Minibinder design against a DUF4864 domain-containing protein

A lone arginine stands out among the valines and leucines of the binding site on this target, a DUF4864 domain-containing protein from Alphaproteobacteria. All structures and effects described here come from computation, not from experiment.

Target sequence: MSRATLALLLMLASPLRAEVPAQARAAIEAVITAQIEAFRRDDGEAAYAFAADGVKALFPSVESFMRMVRSGYAPVYRPRDVRFAETVVENGEVVQRVLLVGPDGRAHLALYTMELQPDGSWKIAAVVLVTLPEAGA

Starting binder, 83 residues: MRLAFAFLEDARGWGIQLDALAAIIAERPPEEREELERRLAPIIERLRRAYENRESFRSEEDYERALVSIHRDMRRLLREAQA

A model of the two together, with the target as the first chain:
Amino acid sequence: MSRATLALLLMLASPLRAEVPAQARAAIEAVITAQIEAFRRDDGEAAYAFAADGVKALFPSVESFMRMVRSGYAPVYRPRDVRFAETVVENGEVVQRVLLVGPDGRAHLALYTMELQPDGSWKIAAVVLVTLPEAGA
Amino acid sequence: MRLAFAFLEDARGWGIQLDALAAIIAERPPEEREELERRLAPIIERLRRAYENRESFRSEEDYERALVSIHRDMRRLLREAQA
Repeated sequence: MSRATLALLLMLASPLRAEVPAQARAAIEAVITAQIEAFRRDDGEAAYAFAADGVKALFPSVESFMRMVRSGYAPVYRPRDVRFAETVVENGEVVQRVLLVGPDGRAHLALYTMELQPDGSWKIAAVVLVTLPEAGA
Repeated sequence: MRLAFAFLEDARGWGIQLDALAAIIAERPPEEREELERRLAPIIERLRRAYENRESFRSEEDYERALVSIHRDMRRLLREAQA
């Protein structure tokens, strides 16, 4: 089976509460890690390459994309800590939960919507960023 | 009602990042901006209600699911508006 066929079968074979297989989870984590590293280098071309077509349609230039990330997504642009949590399937979409500590030390939950490509690779279709309360507060 | 920019400031105070939406709206011609904001208003209201009723969700996972769904609908609307 091709990588795309295997990934599709695994998602369809999870009838009640879908869990993403370890191989797909590892590939997703690698993509998110690579984009964060690209942000650290201010390598806008590399960071933009991990964005799915829907994101590129909304931000049609590397410059507009990077400006949006710098201005609105500081915990993704310059995280002090990154910790991967659960990978879940919601309404047919794969969502990777990532705990981030932003430059100001505040914890955030980032919800990455991941999009499987025809060639079996993953791209980032959206990030929802929610600030978390301080632990133990 | 002009919800986008005022709501974005409120949402930022709620710990929810909507700066991508502000950037998309700001890049539109001024004559399209009012109509886009009008179309987004129901989705923005859903987001506000989810935030204000976070503790009423059965779990944090259900809250997160709602946020993902709302953002998906917003992305779909924005892409349709570009077509």

The binder's first helix lies against target Leu58, Phe59 and Met68, and its third crosses the strands carrying that arginine, Arg97, along with Glu90 and Glu93. Each step edits the running best, initially the starting binder, and is compared with it.

Mutant p.Arg72Leu has sharply diminished predicted binding. In the third helix, binder Arg72 rests against target Glu93 and forms a salt bridge with it. Leucine cannot pair with a carboxylate, which may explain why no reliable pose emerges. The edit is dropped.

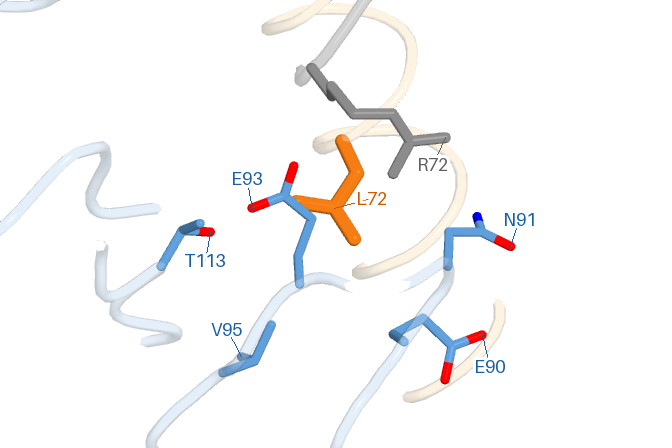
p.Arg72Leu near target Glu90, Asn91 and Glu93, with the old side chain gray, the new one orange and target residues blue. Dashes in these pictures mark polar contacts in a single prediction; the description keeps to bonds found in a majority of the models.

The pair p.Gly15Phe and p.Arg75Val is predicted to be strongly affinity-reducing. Binder Gly15, in the first helix, only grazes target Leu129 to Thr131, while Arg75, in the third, pairs with target Glu93 and touches Ala126. The variant has no dependable pose, so added bulk and lost charge both remain suspects. Neither edit is kept.

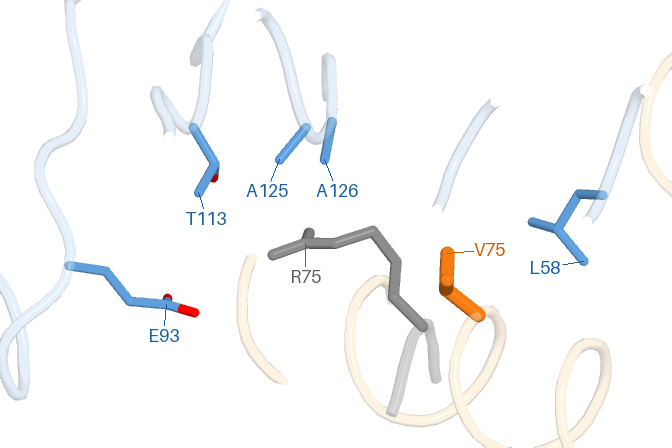
p.Arg75Val near target Glu93, Ala125 and Ala126.

When p.Arg54Ala is modelled, the complex is destabilized. From the second helix, binder Arg54 brushes target Val130 to Leu132, which alanine no longer steadily reaches. Binder Leu67 also loses target Val128, and Ala20 trades target Phe59 for Tyr73. Despite a new backbone hydrogen bond from binder Gly13 to target Thr131, the long side chain seems useful, and it stays.

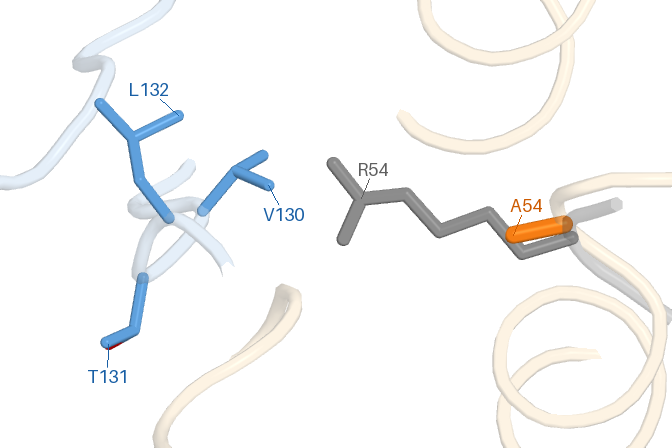
p.Arg54Ala near target Val130, Thr131 and Leu132.

The binder with p.Gln82Leu is expected to bind more tightly than the running best, and replaces it. Near the end of the third helix, Gln82 hydrogen-bonds to the backbone of target Ala57 and leans on Leu58. Leucine merely skims Leu58, and binder Leu67 and Arg75 lose their links to target Val128 and Glu93. The contacts do not explain the gain.

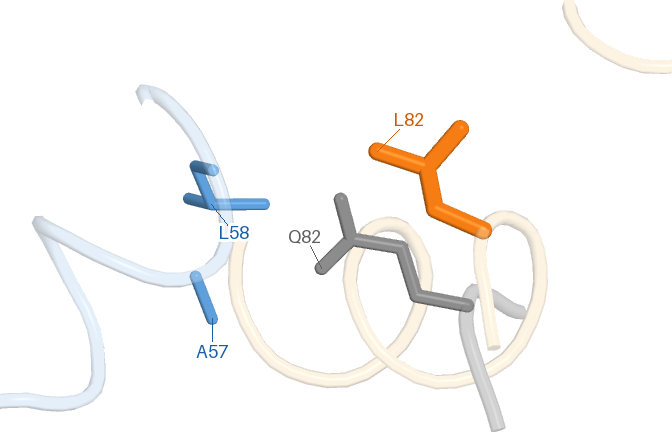
p.Gln82Leu beside target Ala57 and Leu58.

The p.Arg12Gly variant, modelled with the target, seems no different as a binder and is set aside. Arg12, in the first helix, has no steady partner to lose. Glycine grazes target Thr131, the pose shifts, and binder Gln17 leaves target Leu129.

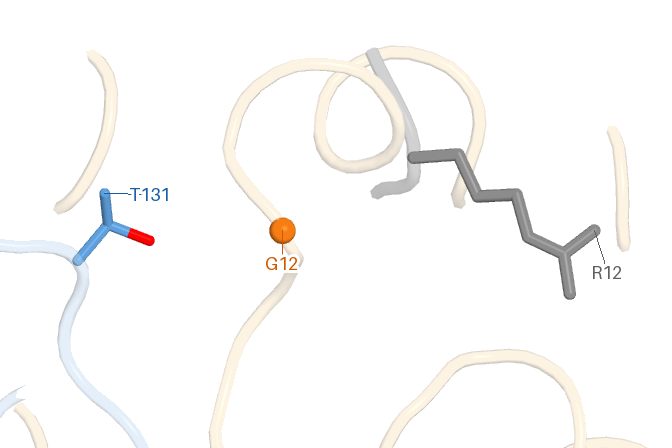
p.Arg12Gly near target Thr131, with the old binder laid onto the new pose.

Mutant p.Arg79Lys preserves predicted binding but is not adopted. Binder Arg79, in the third helix, lies against target Gly54, Ala57 and Leu58, whereas lysine makes no lasting contact. Binder Arg75 regains its salt bridge to target Glu93, perhaps compensating.

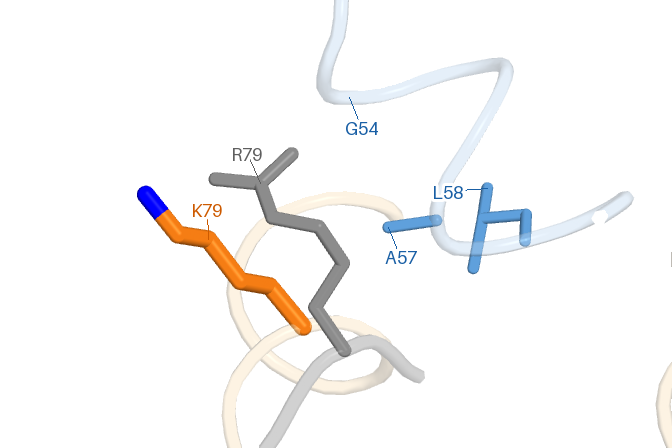
p.Arg79Lys near target Gly54, Ala57 and Leu58.

The edit p.Glu64Val is computed to be affinity-reducing. In the third helix, binder Glu64 pairs with target Arg97 while its carbon stem lies on Leu109 and Leu111. Valine retains only Leu111. Binder Glu61 picks up Arg97, but apparently cannot replace a residue offering both charge and packing, so Glu64 stays.

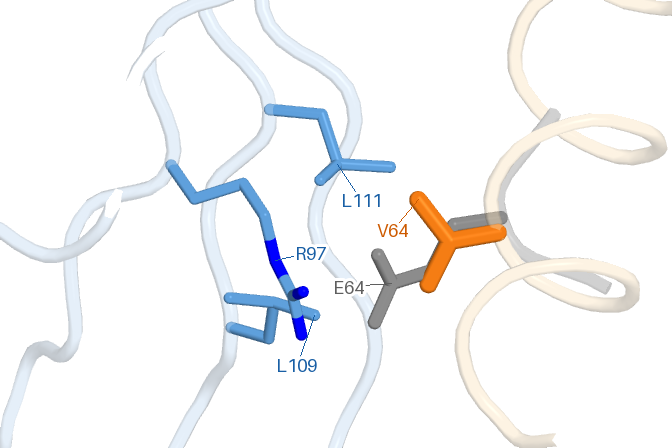
p.Glu64Val beside target Arg97, Leu109 and Leu111.

Modelling p.Arg75Lys gives a less stable complex. Binder Arg75 rests on target Ala126, while lysine instead touches Leu58 and hydrogen-bonds to the Ala125 backbone. Positive charge alone seems insufficient, and arginine's broad, flat tip may fit better. Arginine is retained.

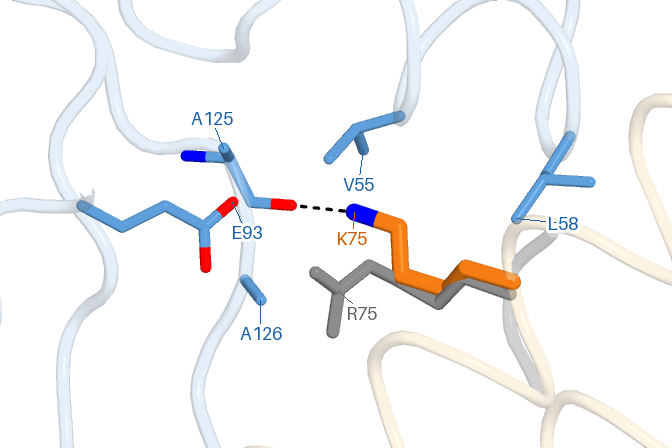
p.Arg75Lys among target Leu58, Ala125 and Ala126.

With p.Glu60Leu and p.Leu82Phe, the binder is predicted to hold the target less tightly than the running best. Position 60, in the third helix, trades a glancing contact with target Pro133 for one with Arg97, and Phe82 settles on target Leu58. The pose shifts, with binder Arg75 replacing Arg72 as partner to target Glu93, and Leu78 replacing Arg79 on target Leu58. This step cannot apportion the loss, and both edits are dropped.

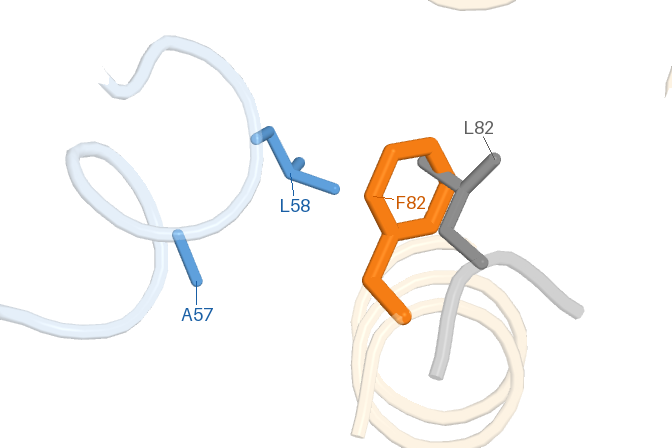
p.Leu82Phe, in the double variant, beside target Ala57 and Leu58.

The modelled p.Glu55Asp variant appears to bind about as well as the running best. Neither acid steadily contacts the target from this second-helix position, so shortening it probably matters little. Glu55 stays.

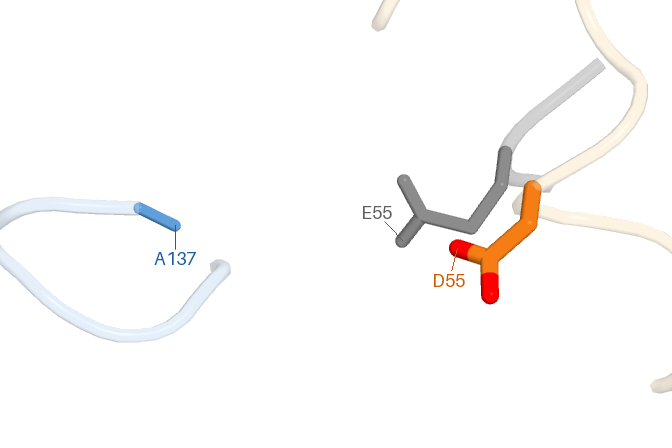
p.Glu55Asp with target Ala137.

Mutant p.Leu82Phe, on its own, leaves predicted binding intact. The ring makes fuller contact with target Leu58 than leucine does, without benefit, so Leu82 stays. The earlier pair's loss therefore probably comes from p.Glu60Leu or from the combination.

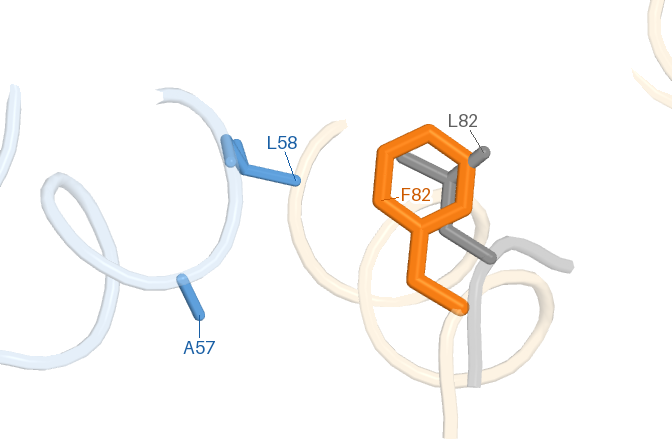
p.Leu82Phe alone beside target Ala57 and Leu58.

The prediction for p.Glu27Arg is affinity-neutral. In the first helix, binder Glu27 forms a salt bridge with target Arg67. The new arginine instead hydrogen-bonds to the target Leu58 backbone and rests on Pro60, while binder Gln17 loses target Leu129. The exchange looks even and is not kept.

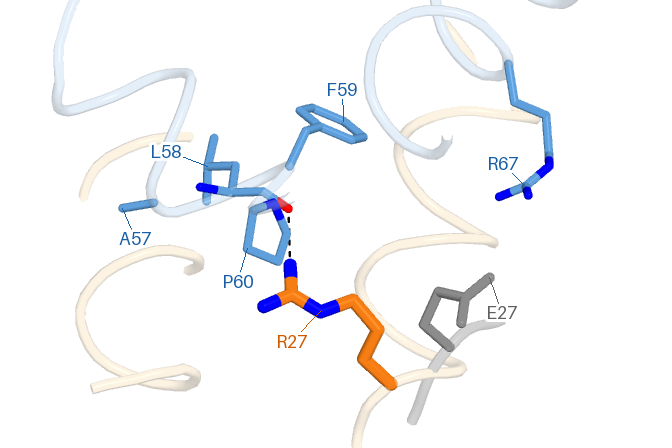
p.Glu27Arg near target Leu58, Pro60 and Arg67.

When p.Ala20Lys is modelled, the complex weakens. Binder Ala20, in the first helix, nestles against target Met68 and Tyr73. Lysine touches Phe59 and Met68 but brings its charge close to target Arg67, and the pose shifts. Repulsion and bulk plausibly outweigh gains along the third helix, so alanine stays.

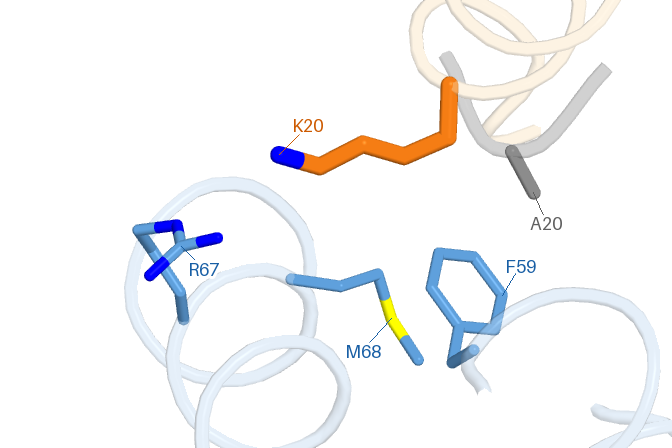
p.Ala20Lys near target Phe59, Arg67 and Met68, with the old binder laid onto the new pose.

The binder with p.Ala23Leu and p.Arg54His is expected to bind more weakly than the running best. Leu23, in the first helix, reaches target Arg67 and Met68, where alanine has no steady contact. His54 loses the arginine's hydrogen bond to the target Thr131 backbone. That echoes p.Arg54Ala, though the two edits are not separated. Both are discarded.

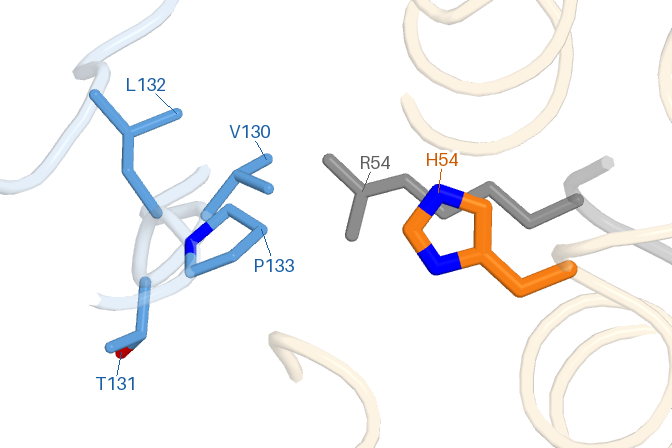
p.Arg54His near target Val130 to Pro133.

The p.Arg72Phe variant seems a weaker binder in the model and is dropped. The ring lies on target Asn91 and Glu93 without the salt bridge, and the pose shifts. Although binder Arg75 takes over the pairing with Glu93, this result and p.Arg72Leu suggest that the polar patch disfavors a hydrophobic residue at 72.

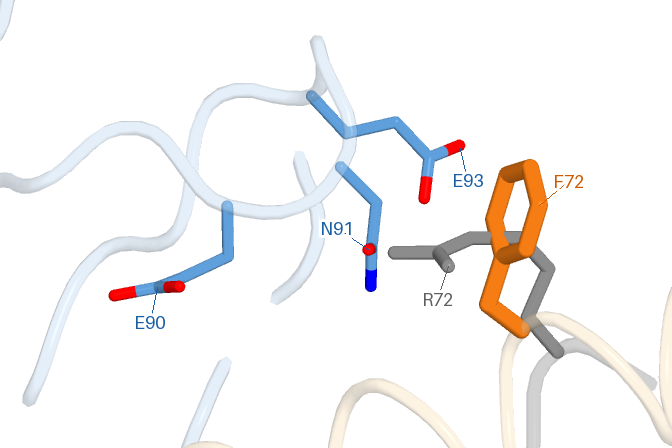
p.Arg72Phe beside target Glu90, Asn91 and Glu93.

Mutant p.Val68Leu shows enhanced predicted binding and becomes the running best. In the third helix, binder Val68 sits on target Val95 and Leu111. Leucine keeps both and extends to Glu90, probably filling the space over the strands better. The salt bridge to target Glu93 passes from binder Arg72 to Arg75, and Arg79 leaves target Leu58.

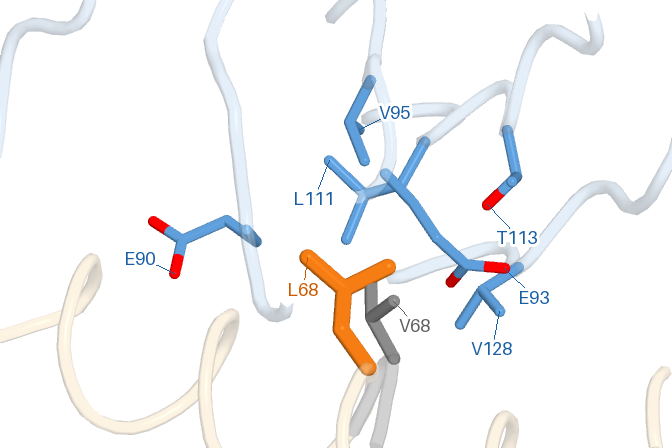
p.Val68Leu against target Glu90, Val95 and Leu111.

Together, p.Ala20Leu and p.Glu64Asp are computed to reduce affinity greatly. Leu20 adds target Tyr73 to its Met68 contact, while Asp64 keeps target Arg97 and Leu111 but loses Leu109. Crowding at 20 or short reach at 64 would each fit the earlier steps, but neither is isolated. The running best stands.

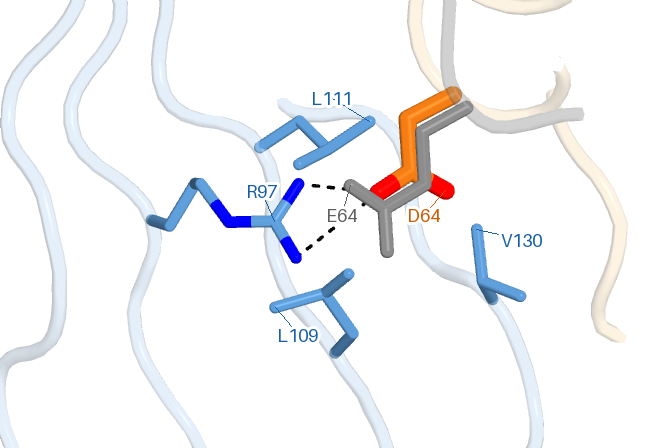
p.Glu64Asp beside target Arg97, Leu109 and Leu111.

When p.Ile16Leu and p.His71Ser are modelled, the complex is greatly stabilized, and both are kept. In the first helix, Leu16 meets target Met68 and Ser71, where isoleucine has no steady contact. In the third, binder His71 rests on target Val128, whereas serine only brushes it and Ala126. The pose shifts, binder Asp10 hydrogen-bonds to target Thr131, and Arg12 reaches target Gly72. The smaller residue may let the binder reseat while leucine adds packing, but credit belongs to the pair.

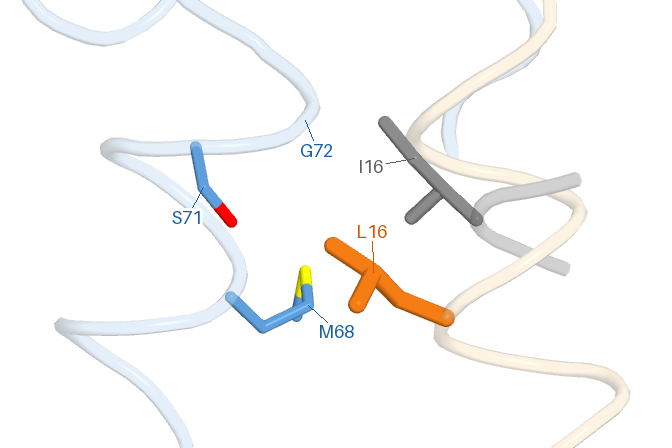
p.Ile16Leu near target Met68, Ser71 and Gly72, with the old binder laid onto the new pose.

With p.Arg12Leu and p.Arg65Lys, the binder is predicted to bind far less tightly than the running best. Position 12 leaves target Ser71 and Gly72 and barely reaches Arg106. In the third helix, Lys65 still touches target Glu90 but loses the arginine's salt bridge. Binder Asp10 and Gln17 also release target Thr131 and Phe59. Either edit could be responsible, since Arg12 now has contacts to lose, and neither is kept.

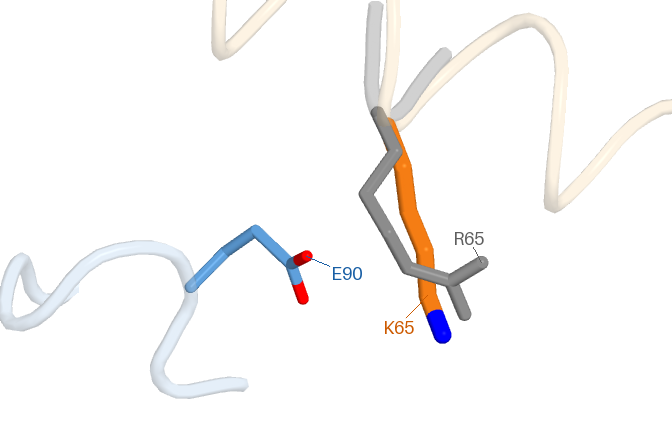
p.Arg65Lys beside target Glu90.

The best design overall carries p.Ile16Leu, p.Val68Leu, p.His71Ser and p.Gln82Leu. It is predicted to bind far better than the starting binder, with a confidently modelled interface.

Final binder: MRLAFAFLEDARGWGLQLDALAAIIAERPPEEREELERRLAPIIERLRRAYENRESFRSEEDYERALLSISRDMRRLLREALA

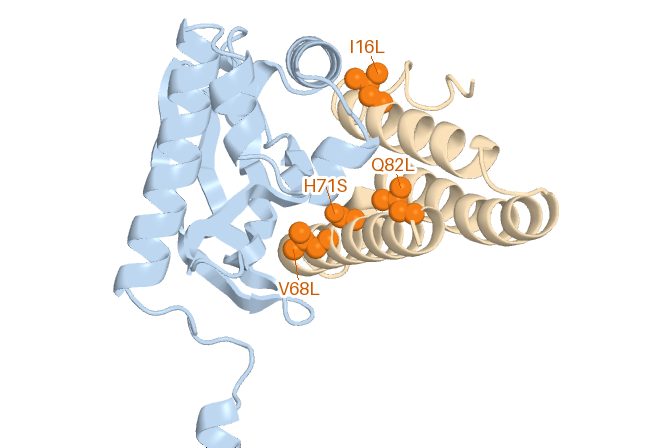
The final complex, with the target pale blue, the binder pale orange and side chains that differ from the start as orange spheres.

Over the target's strands, the predictions favor a hydrophobic center bordered by long charged side chains. Binder Leu68 covers target Val95 and Leu111, and Trp14 and Leu67 meet target Val128. Binder Glu64 pairs with target Arg97, Arg65 with Glu90, and Arg75 with Glu93, while Arg72 and Arg54 hydrogen-bond to the target backbone at Asn91 and Thr131.

Against the target's helices, the predictions favor a small Ala20 by target Leu58 and Phe59, and Leu16 on target Met68 in combination with binder Ser71. Leucine or phenylalanine suits position 82. They disfavor hydrophobic residues at 72, valine at 64, lysine at 20 or 75, and alanine at 54. Replacing Arg12 and Arg65 together is also predicted to be costly in the final pose.